Fitting a helical minibinder to a bacterial pyrophosphokinase

A surface that mixes nonpolar side chains with charged groups and exposed backbone sets a binder two competing tasks: to shield the nonpolar parts from water, and to leave no polar group buried without a partner. The site considered here, formed by loops and helices of bacterial 2-amino-4-hydroxy-6-hydroxymethyldihydropteridine pyrophosphokinase, poses this problem to an 87-residue minibinder.

The target sequence is: MAHTYLSLGSNLSDRLLYLRRAVQHLSSIPDSRLCGISPIYETEPVSPIAQGDFLNLAISFETGLAPEPLLRTLKDAERAAGRTASPRWGPREIDIDILFYDDLDVAFDGLVIPHPEMHLRRFVLAPLADIAPDLVHPRLGLTVRELLQVCPDAHRVQPFELVQGIV

The starting binder sequence is: MSLDEYWEFIRRGLRIMVRLRKRINALLARAEDESVSDEEREELRRQVREIVREYREVSEEFGGRFNVEFIEREMRDFFDRLARRRR

Here is the predicted structure of the unmutated complex.
Amino acid sequence: MAHTYLSLGSNLSDRLLYLRRAVQHLSSIPDSRLCGISPIYETEPVSPIAQGDFLNLAISFETGLAPEPLLRTLKDAERAAGRTASPRWGPREIDIDILFYDDLDVAFDGLVIPHPEMHLRRFVLAPLADIAPDLVHPRLGLTVRELLQVCPDAHRVQPFELVQGIV
Amino acid sequence: MSLDEYWEFIRRGLRIMVRLRKRINALLARAEDESVSDEEREELRRQVREIVREYREVSEEFGGRFNVEFIEREMRDFFDRLARRRR
């Protein structure tokens, strides 16, 4: 079993609905277990295109899937949750990104682990720090807490109040 | 730039920034100590300003990739809050 961390985001239509569908699908993946879910954050989009705020969360997840089958399964989860085609950098129903997969450091076509931009994105680091503040980035040698402290991203990231649970 | 060159470049910058931030955090913890005189707190503030200046120099070395205005504002707000608390 490998321990992996994912970032989920939605900024189109019923954002909570899309996040719930994605989490529900991830919870049903064979040979896998949802281990933790961060609080949800409302976040300013990092994009040249005018669009609405995201809701973002991080999850920790155990899986027997190798990285490539995992990526395919996550793409299926996006589609099952309602992801449709969208313009580059435009609004999206749902995004699911792999942040870490154990301490692997891999890069091949279509898959880079650790995520190549996570250290630059406060909307990733803030939720992740809620569930894994002491996790060490295998390439950078810094903890998630340290990365968040020095993150250059000044975009707005704030807690989002839930009326009911995401699961 | 290759992906390996990018990671090495960013890693160097982030490690320096983390070291500077740790030095700042130690000074802030000392400044919060109620036994610290106003004179000592002002000296601590001066030391923090110097480290923030180093932060700016590093940011310039890395093409402005690190937001210095954010840390400058954070440090100003911290010491302003302490001054109000002790009056």

All structures and effects on binding are computed rather than measured, and may be mistaken. Replacements are always in the binder, and each mutant is made from and compared with the reference, the best design so far. The first reference is the starting design, which cannot be placed reliably on the target, so its contacts are unknown.

The first mutant, Tyr6Gln/Ile10Phe/Arg65His, alters two positions in helix 1 and one in helix 3. Predicted binding is reduced. Its placement is also uncertain, leaving no contacts to explain the result.

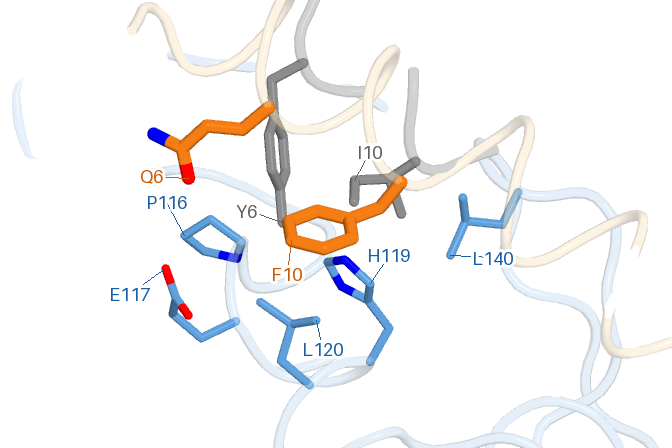
Tyr6Gln/Ile10Phe with target Pro116, Glu117, His119, Leu120 and Leu140; old side chains are gray, new ones orange and target residues blue. Only one of the repeated predictions is pictured each time, with dashes for its possible hydrogen bonds; some don't hold up in repeat predictions, and the text doesn't count them.

Ile10Val/Arg11Met shortens one side chain of helix 1 and removes the charge of the next. The modelled interface deteriorates, again without a dependable binding mode.

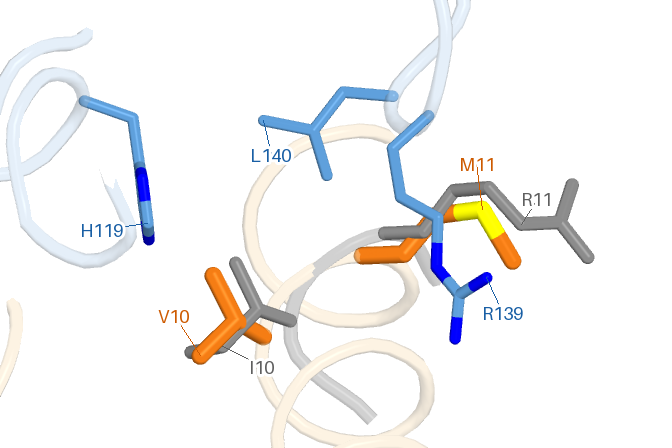
Ile10Val/Arg11Met with target His119, Arg139 and Leu140.

Asp4Gly/Arg15Asn/Phe70Leu takes two charges from helix 1 and an aromatic ring from helix 3. The combination is expected to reduce affinity, and the binder's position remains unresolved.

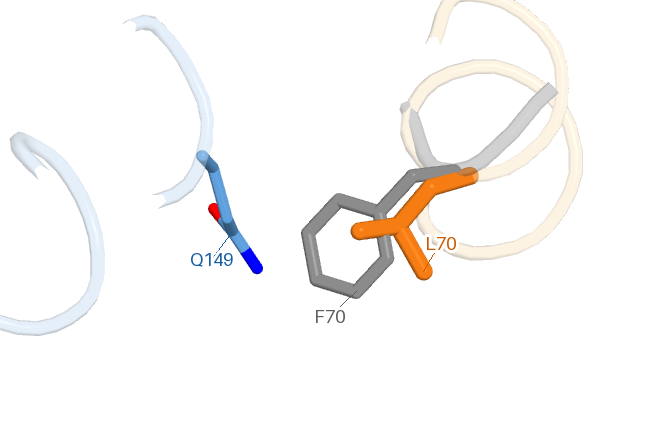
Phe70Leu with target Gln149, the reference superposed on the mutant's pose.

Arg11Glu reverses a single charge in helix 1. Predicted binding is reduced, although without a reliable complex the loss cannot be traced to any particular repulsion.

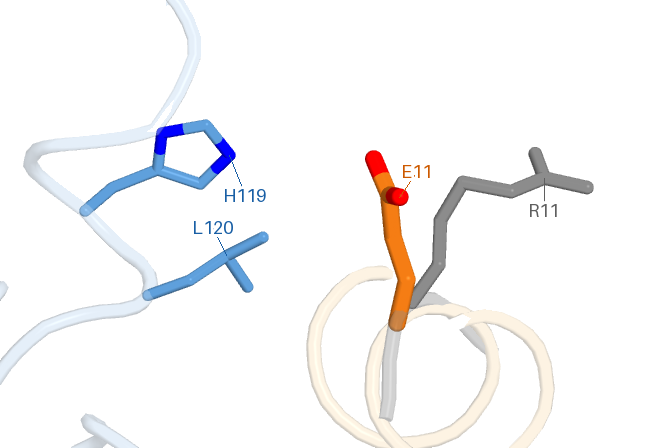
Arg11Glu with target His119 and Leu120, the reference superposed on the mutant's pose.

In Asp4Ser/Leu14Ala/Asn25Asp, a negative charge moves along helix 1 and a leucine side chain is trimmed to a methyl group. The modelled interface deteriorates. No trustworthy geometry emerges to suggest why.

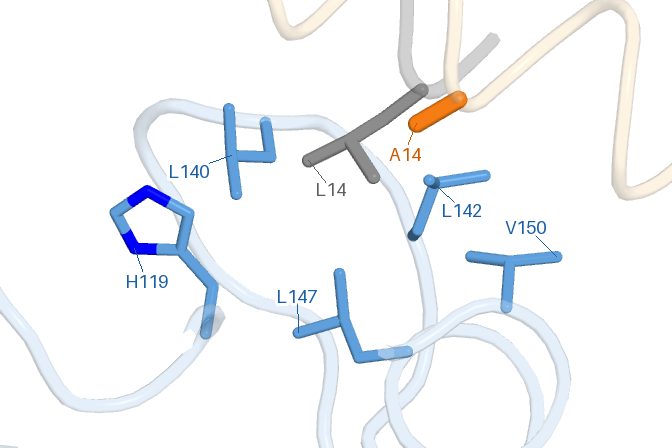
Leu14Ala with target His119, Leu140, Leu142, Leu147 and Val150.

Ile10Leu changes only the branching of a nonpolar side chain in helix 1. It is expected to reduce affinity, and its contacts are likewise undefined. The starting design remains the reference.

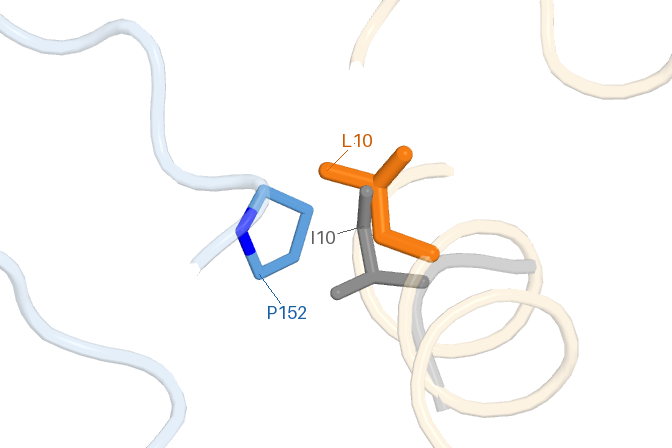
Ile10Leu with target Pro152, the reference superposed on the mutant's pose.

Leu3Asp puts a carboxylate near the start of helix 1, in place of a leucine with no assignable partner. Predicted binding is improved, and this mutant becomes the reference. The binder now has a well-defined position, with its Asp3 forming a salt bridge to target Arg139. Pairing with this loop arginine plausibly helps to orient the helix. Aspartate also suits the partial positive charge at a helix's amino terminus, which may contribute.

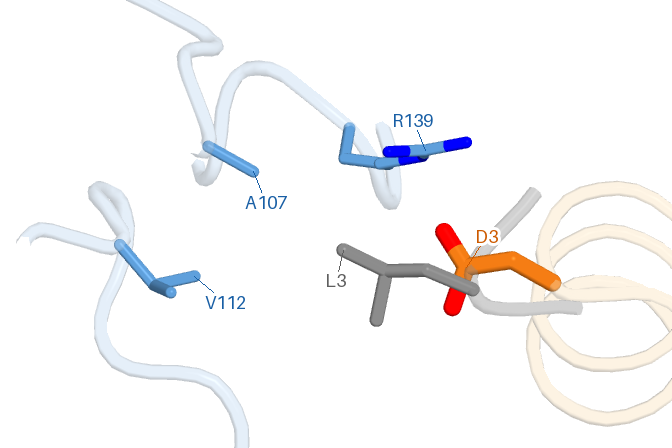
Leu3Asp with target Ala107, Val112 and Arg139.

Tyr6Phe/Phe66Thr alters a helix 1 tyrosine that hydrogen-bonds to target His119 and a helix 3 phenylalanine that grazes target Val150 and Pro152. Predicted binding is greatly reduced, and the binder can no longer be placed with confidence. Phenylalanine lacks the hydroxyl needed for the bond to histidine, a plausible cause, but the effect of the threonine cannot be separated from it.

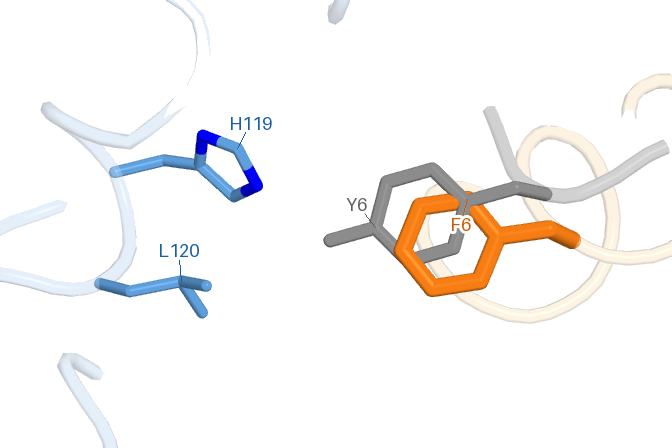
Tyr6Phe with target His119 and Leu120, the mutant superposed on the reference pose.

Ile10Met/Phe66Gly changes two residues in light contact with the target, the isoleucine with His119 and Leu140 and the phenylalanine with Val150 and Pro152. The modelled interface improves greatly, and both replacements join Leu3Asp in the reference. Met10 lightly touches target His119, Leu120 and Leu140, while Gly66 brushes target Pro152 and Ala154. Binder Asn67 now packs against target Cys151 and hydrogen-bonds to its backbone. Removing the ring may let helix 3 approach this loop, and flexible methionine may fit better than branched isoleucine, but neither replacement can be credited alone.

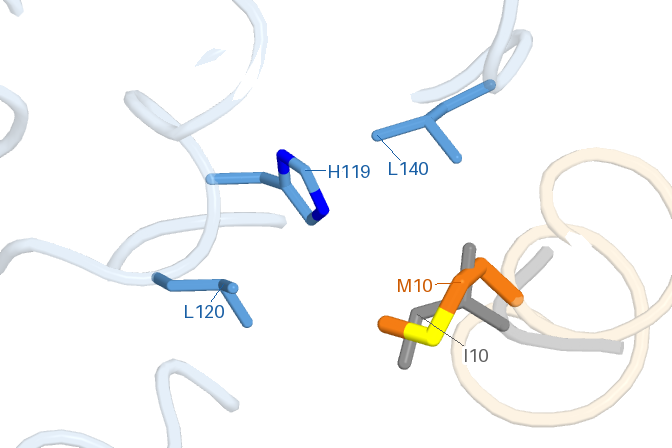
Ile10Met with target His119, Leu120 and Leu140.

Trp7Ile/Arg11Ile/Arg15Tyr spans successive turns of helix 1. In the reference, Trp7 lies against target His119, His137, Arg139 and Leu140. Arg11 hydrogen-bonds to the backbone of target Arg139 and rests on Leu140, and Arg15 skims target Leu140 and Leu142. The mutant is expected to reduce affinity sharply and has no reliable placement. Isoleucine can supply neither the broad face of an indole nor a side-chain hydrogen bond, which probably matters, though the individual contributions are unknown.

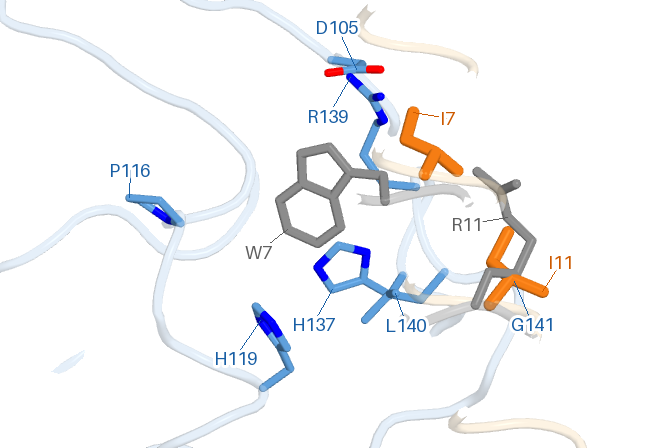
Trp7Ile/Arg11Ile with target residues including His119, His137, Arg139 and Leu140, the mutant superposed on the reference pose.

Met10Gln/Phe70Trp replaces the methionine beside target His119, Leu120 and Leu140 and enlarges a helix 3 ring that has no persistent target contact. Predicted binding is reduced. Gln10 hydrogen-bonds to target His119, and Trp70 meets target Val150. Binder Tyr6 and Tyr55 bond to the target backbone at Pro116 and Val150, respectively, and Trp7 reaches target Pro116. However, Tyr6 loses its bond to target His119, Asn67 its bond to target Cys151, and Arg21 its packing against target Gln149. The new contacts apparently do not repay those displaced.

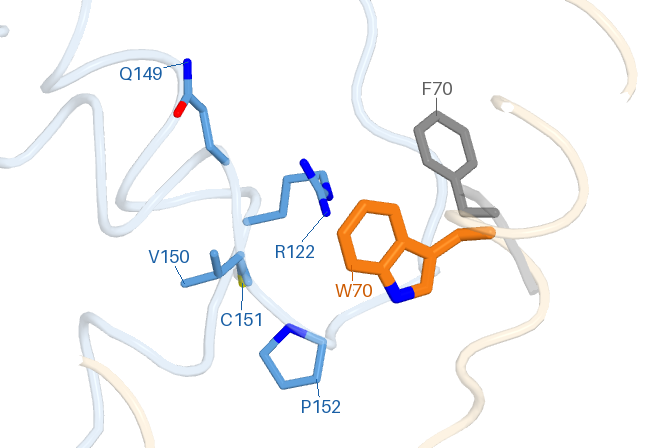
Phe70Trp with target Arg122, Gln149, Val150, Cys151 and Pro152.

Arg11Tyr puts an aromatic ring in place of the arginine that bonds to the backbone of target Arg139 and covers Leu140. The modelled interface deteriorates. Tyr11 still packs against target Leu140, and binder Arg15 gains a bond to that leucine's backbone, but the bond to Arg139 disappears and Trp7 no longer rests on target His137. Arginine may suit this loop because it combines a flexible aliphatic stem with a hydrogen-bonding tip.

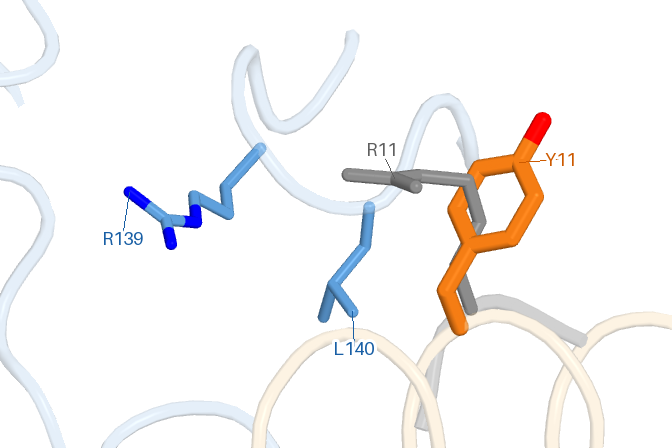
Arg11Tyr with target Arg139 and Leu140.

Arg21Trp/Gly66Leu introduces large nonpolar groups where a helix 1 arginine lies against target Gln149 and the glycine approaches target Pro152 and Ala154. Predicted binding is strongly reduced, and the binding mode becomes uncertain. Crowding at either position is possible, but there are no dependable contacts to confirm it.

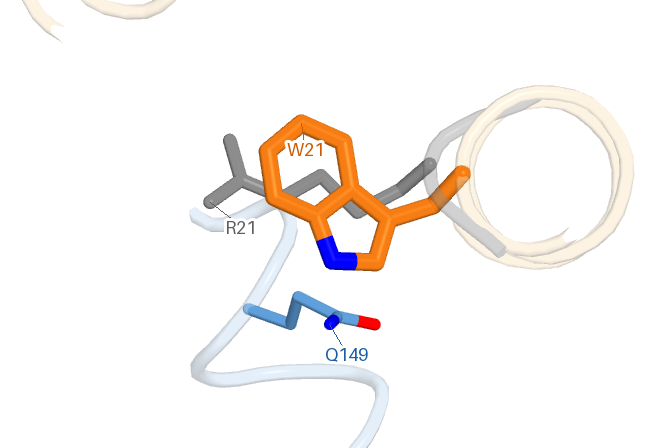
Arg21Trp with target Gln149, the mutant superposed on the reference pose.

Met10Gln, now on its own, places an amide where methionine lightly contacts target His119, Leu120 and Leu140. This is expected to reduce affinity. Gln10 packs against target His119 and hydrogen-bonds to it, while binder Tyr6 again switches from that histidine to the backbone of target Pro116, which Trp7 also contacts. Glutamine therefore suffices for this rearrangement. It probably competes with the tyrosine, and may also be a poorer neighbour for the two leucines.

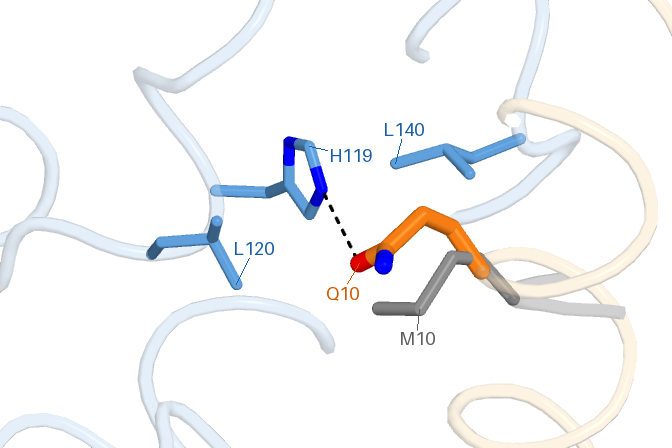
Met10Gln with target His119, Leu120 and Leu140.

Asp4Asn/Met10Glu neutralizes an aspartate that forms a salt bridge with target Arg139 and puts an acid in the methionine's place beside target His119. The modelled interface deteriorates. Asn4 makes only a hydrogen bond to the arginine, Glu10 bonds to the histidine, and Trp7 gains contact with target Pro116. Binder Tyr6 loses its bond to the histidine, and Asn67 loses both its bond and its packing with target Cys151. Competition for the histidine again fits, although the missing salt bridge may add to the cost.

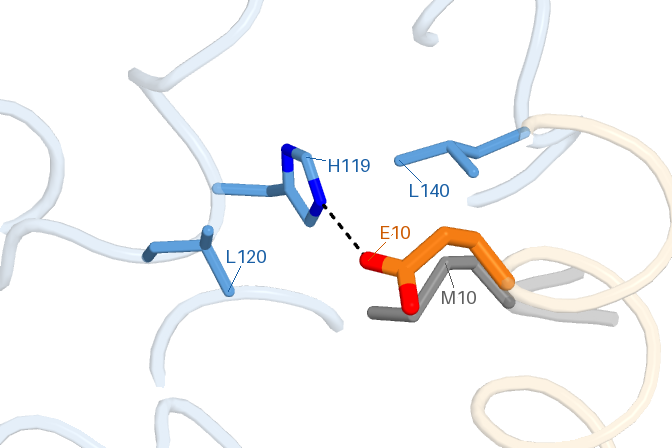
Met10Glu with target His119, Leu120 and Leu140.

Arg11Asp/Arg21Ser/Gly66Val changes the arginine on target Arg139 and Leu140, the arginine on target Gln149, and the glycine near target Pro152 and Ala154. Predicted binding is much reduced, with no credible placement remaining. An acid at position 11 cannot donate arginine's hydrogen bond, serine has little reach, and valine may crowd the loop; any of these could contribute.

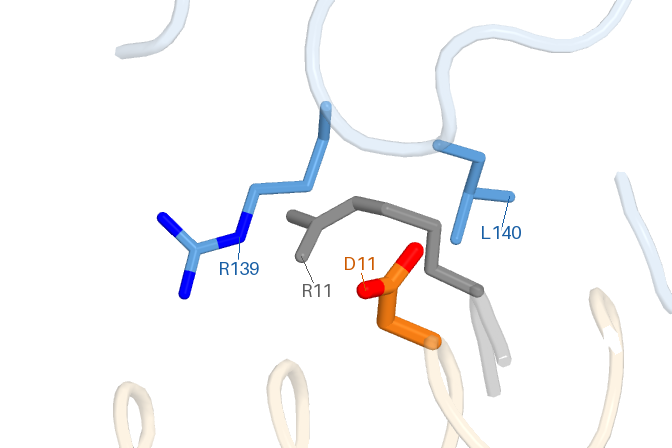
Arg11Asp with target Arg139 and Leu140.

Val68Leu/Phe70Trp/Glu74Gln alters three helix 3 residues, none in sustained contact with the target. The mutant is expected to enhance affinity and becomes the reference. The new side chains make no lasting contact either. Elsewhere, binder Leu14 gains packing against target Val150 and Arg21 bonds to the backbone of target Gln149, while Asn67 gives up its contacts with target Cys151. An indirect adjustment of the helices is plausible, but the contacts do not reveal which replacement is responsible.

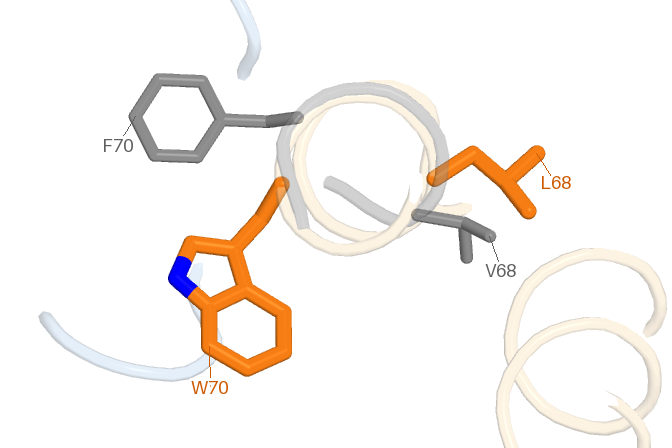
Val68Leu/Phe70Trp, with no target residue near enough to be drawn.

This design, Leu3Asp/Ile10Met/Phe66Gly/Val68Leu/Phe70Trp/Glu74Gln, is the best overall. Its interface is modelled with confidence, and predicted binding is greatly improved over the start.

Its sequence is: MSDDEYWEFMRRGLRIMVRLRKRINALLARAEDESVSDEEREELRRQVREIVREYREVSEEFGGRGNLEWIERQMRDFFDRLARRRR

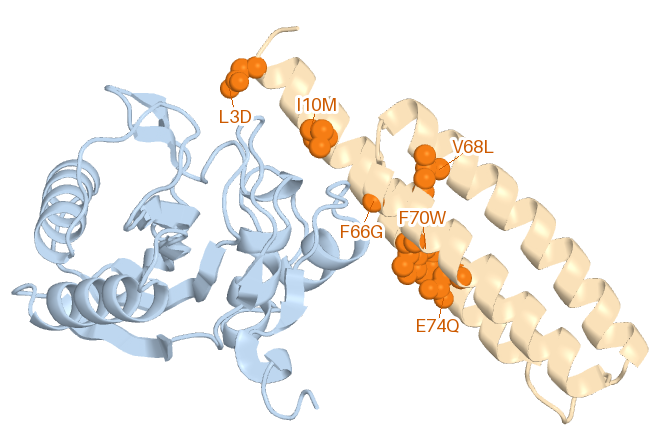
The final complex, with the target pale blue, the binder pale orange and side chains that differ from the start as orange spheres.

The predictions favor an interface carried mainly by helix 1. Acidic side chains at binder positions 3 and 4 pair with target Arg139, Tyr6 offers a hydroxyl to target His119, and the broad ring of Trp7 spans target His119, His137, Arg139 and Leu140. Nonpolar Leu14, Met17 and Val18, together with the long side chains of Arg11 and Arg15, cover the target's patch of Leu140, Leu142 and Val150, while Arg21 reaches the backbone of target Gln149. Helix 3 holds the adjoining stretch: Arg65 rests on target Ala154, Gly66 makes a main-chain hydrogen bond with target Pro152, and Asn67 bonds to the backbone of target Val150.

The models also favor methionine at position 10 together with glycine at 66. They disfavor polar residues at 10 that compete for the target histidine, and every replacement tried for Arg11. With less certainty, because the evidence comes from combined replacements, they argue against removing the Tyr6 hydroxyl, the Trp7 ring or the Arg21 side chain, and against threonine, valine or leucine at 66.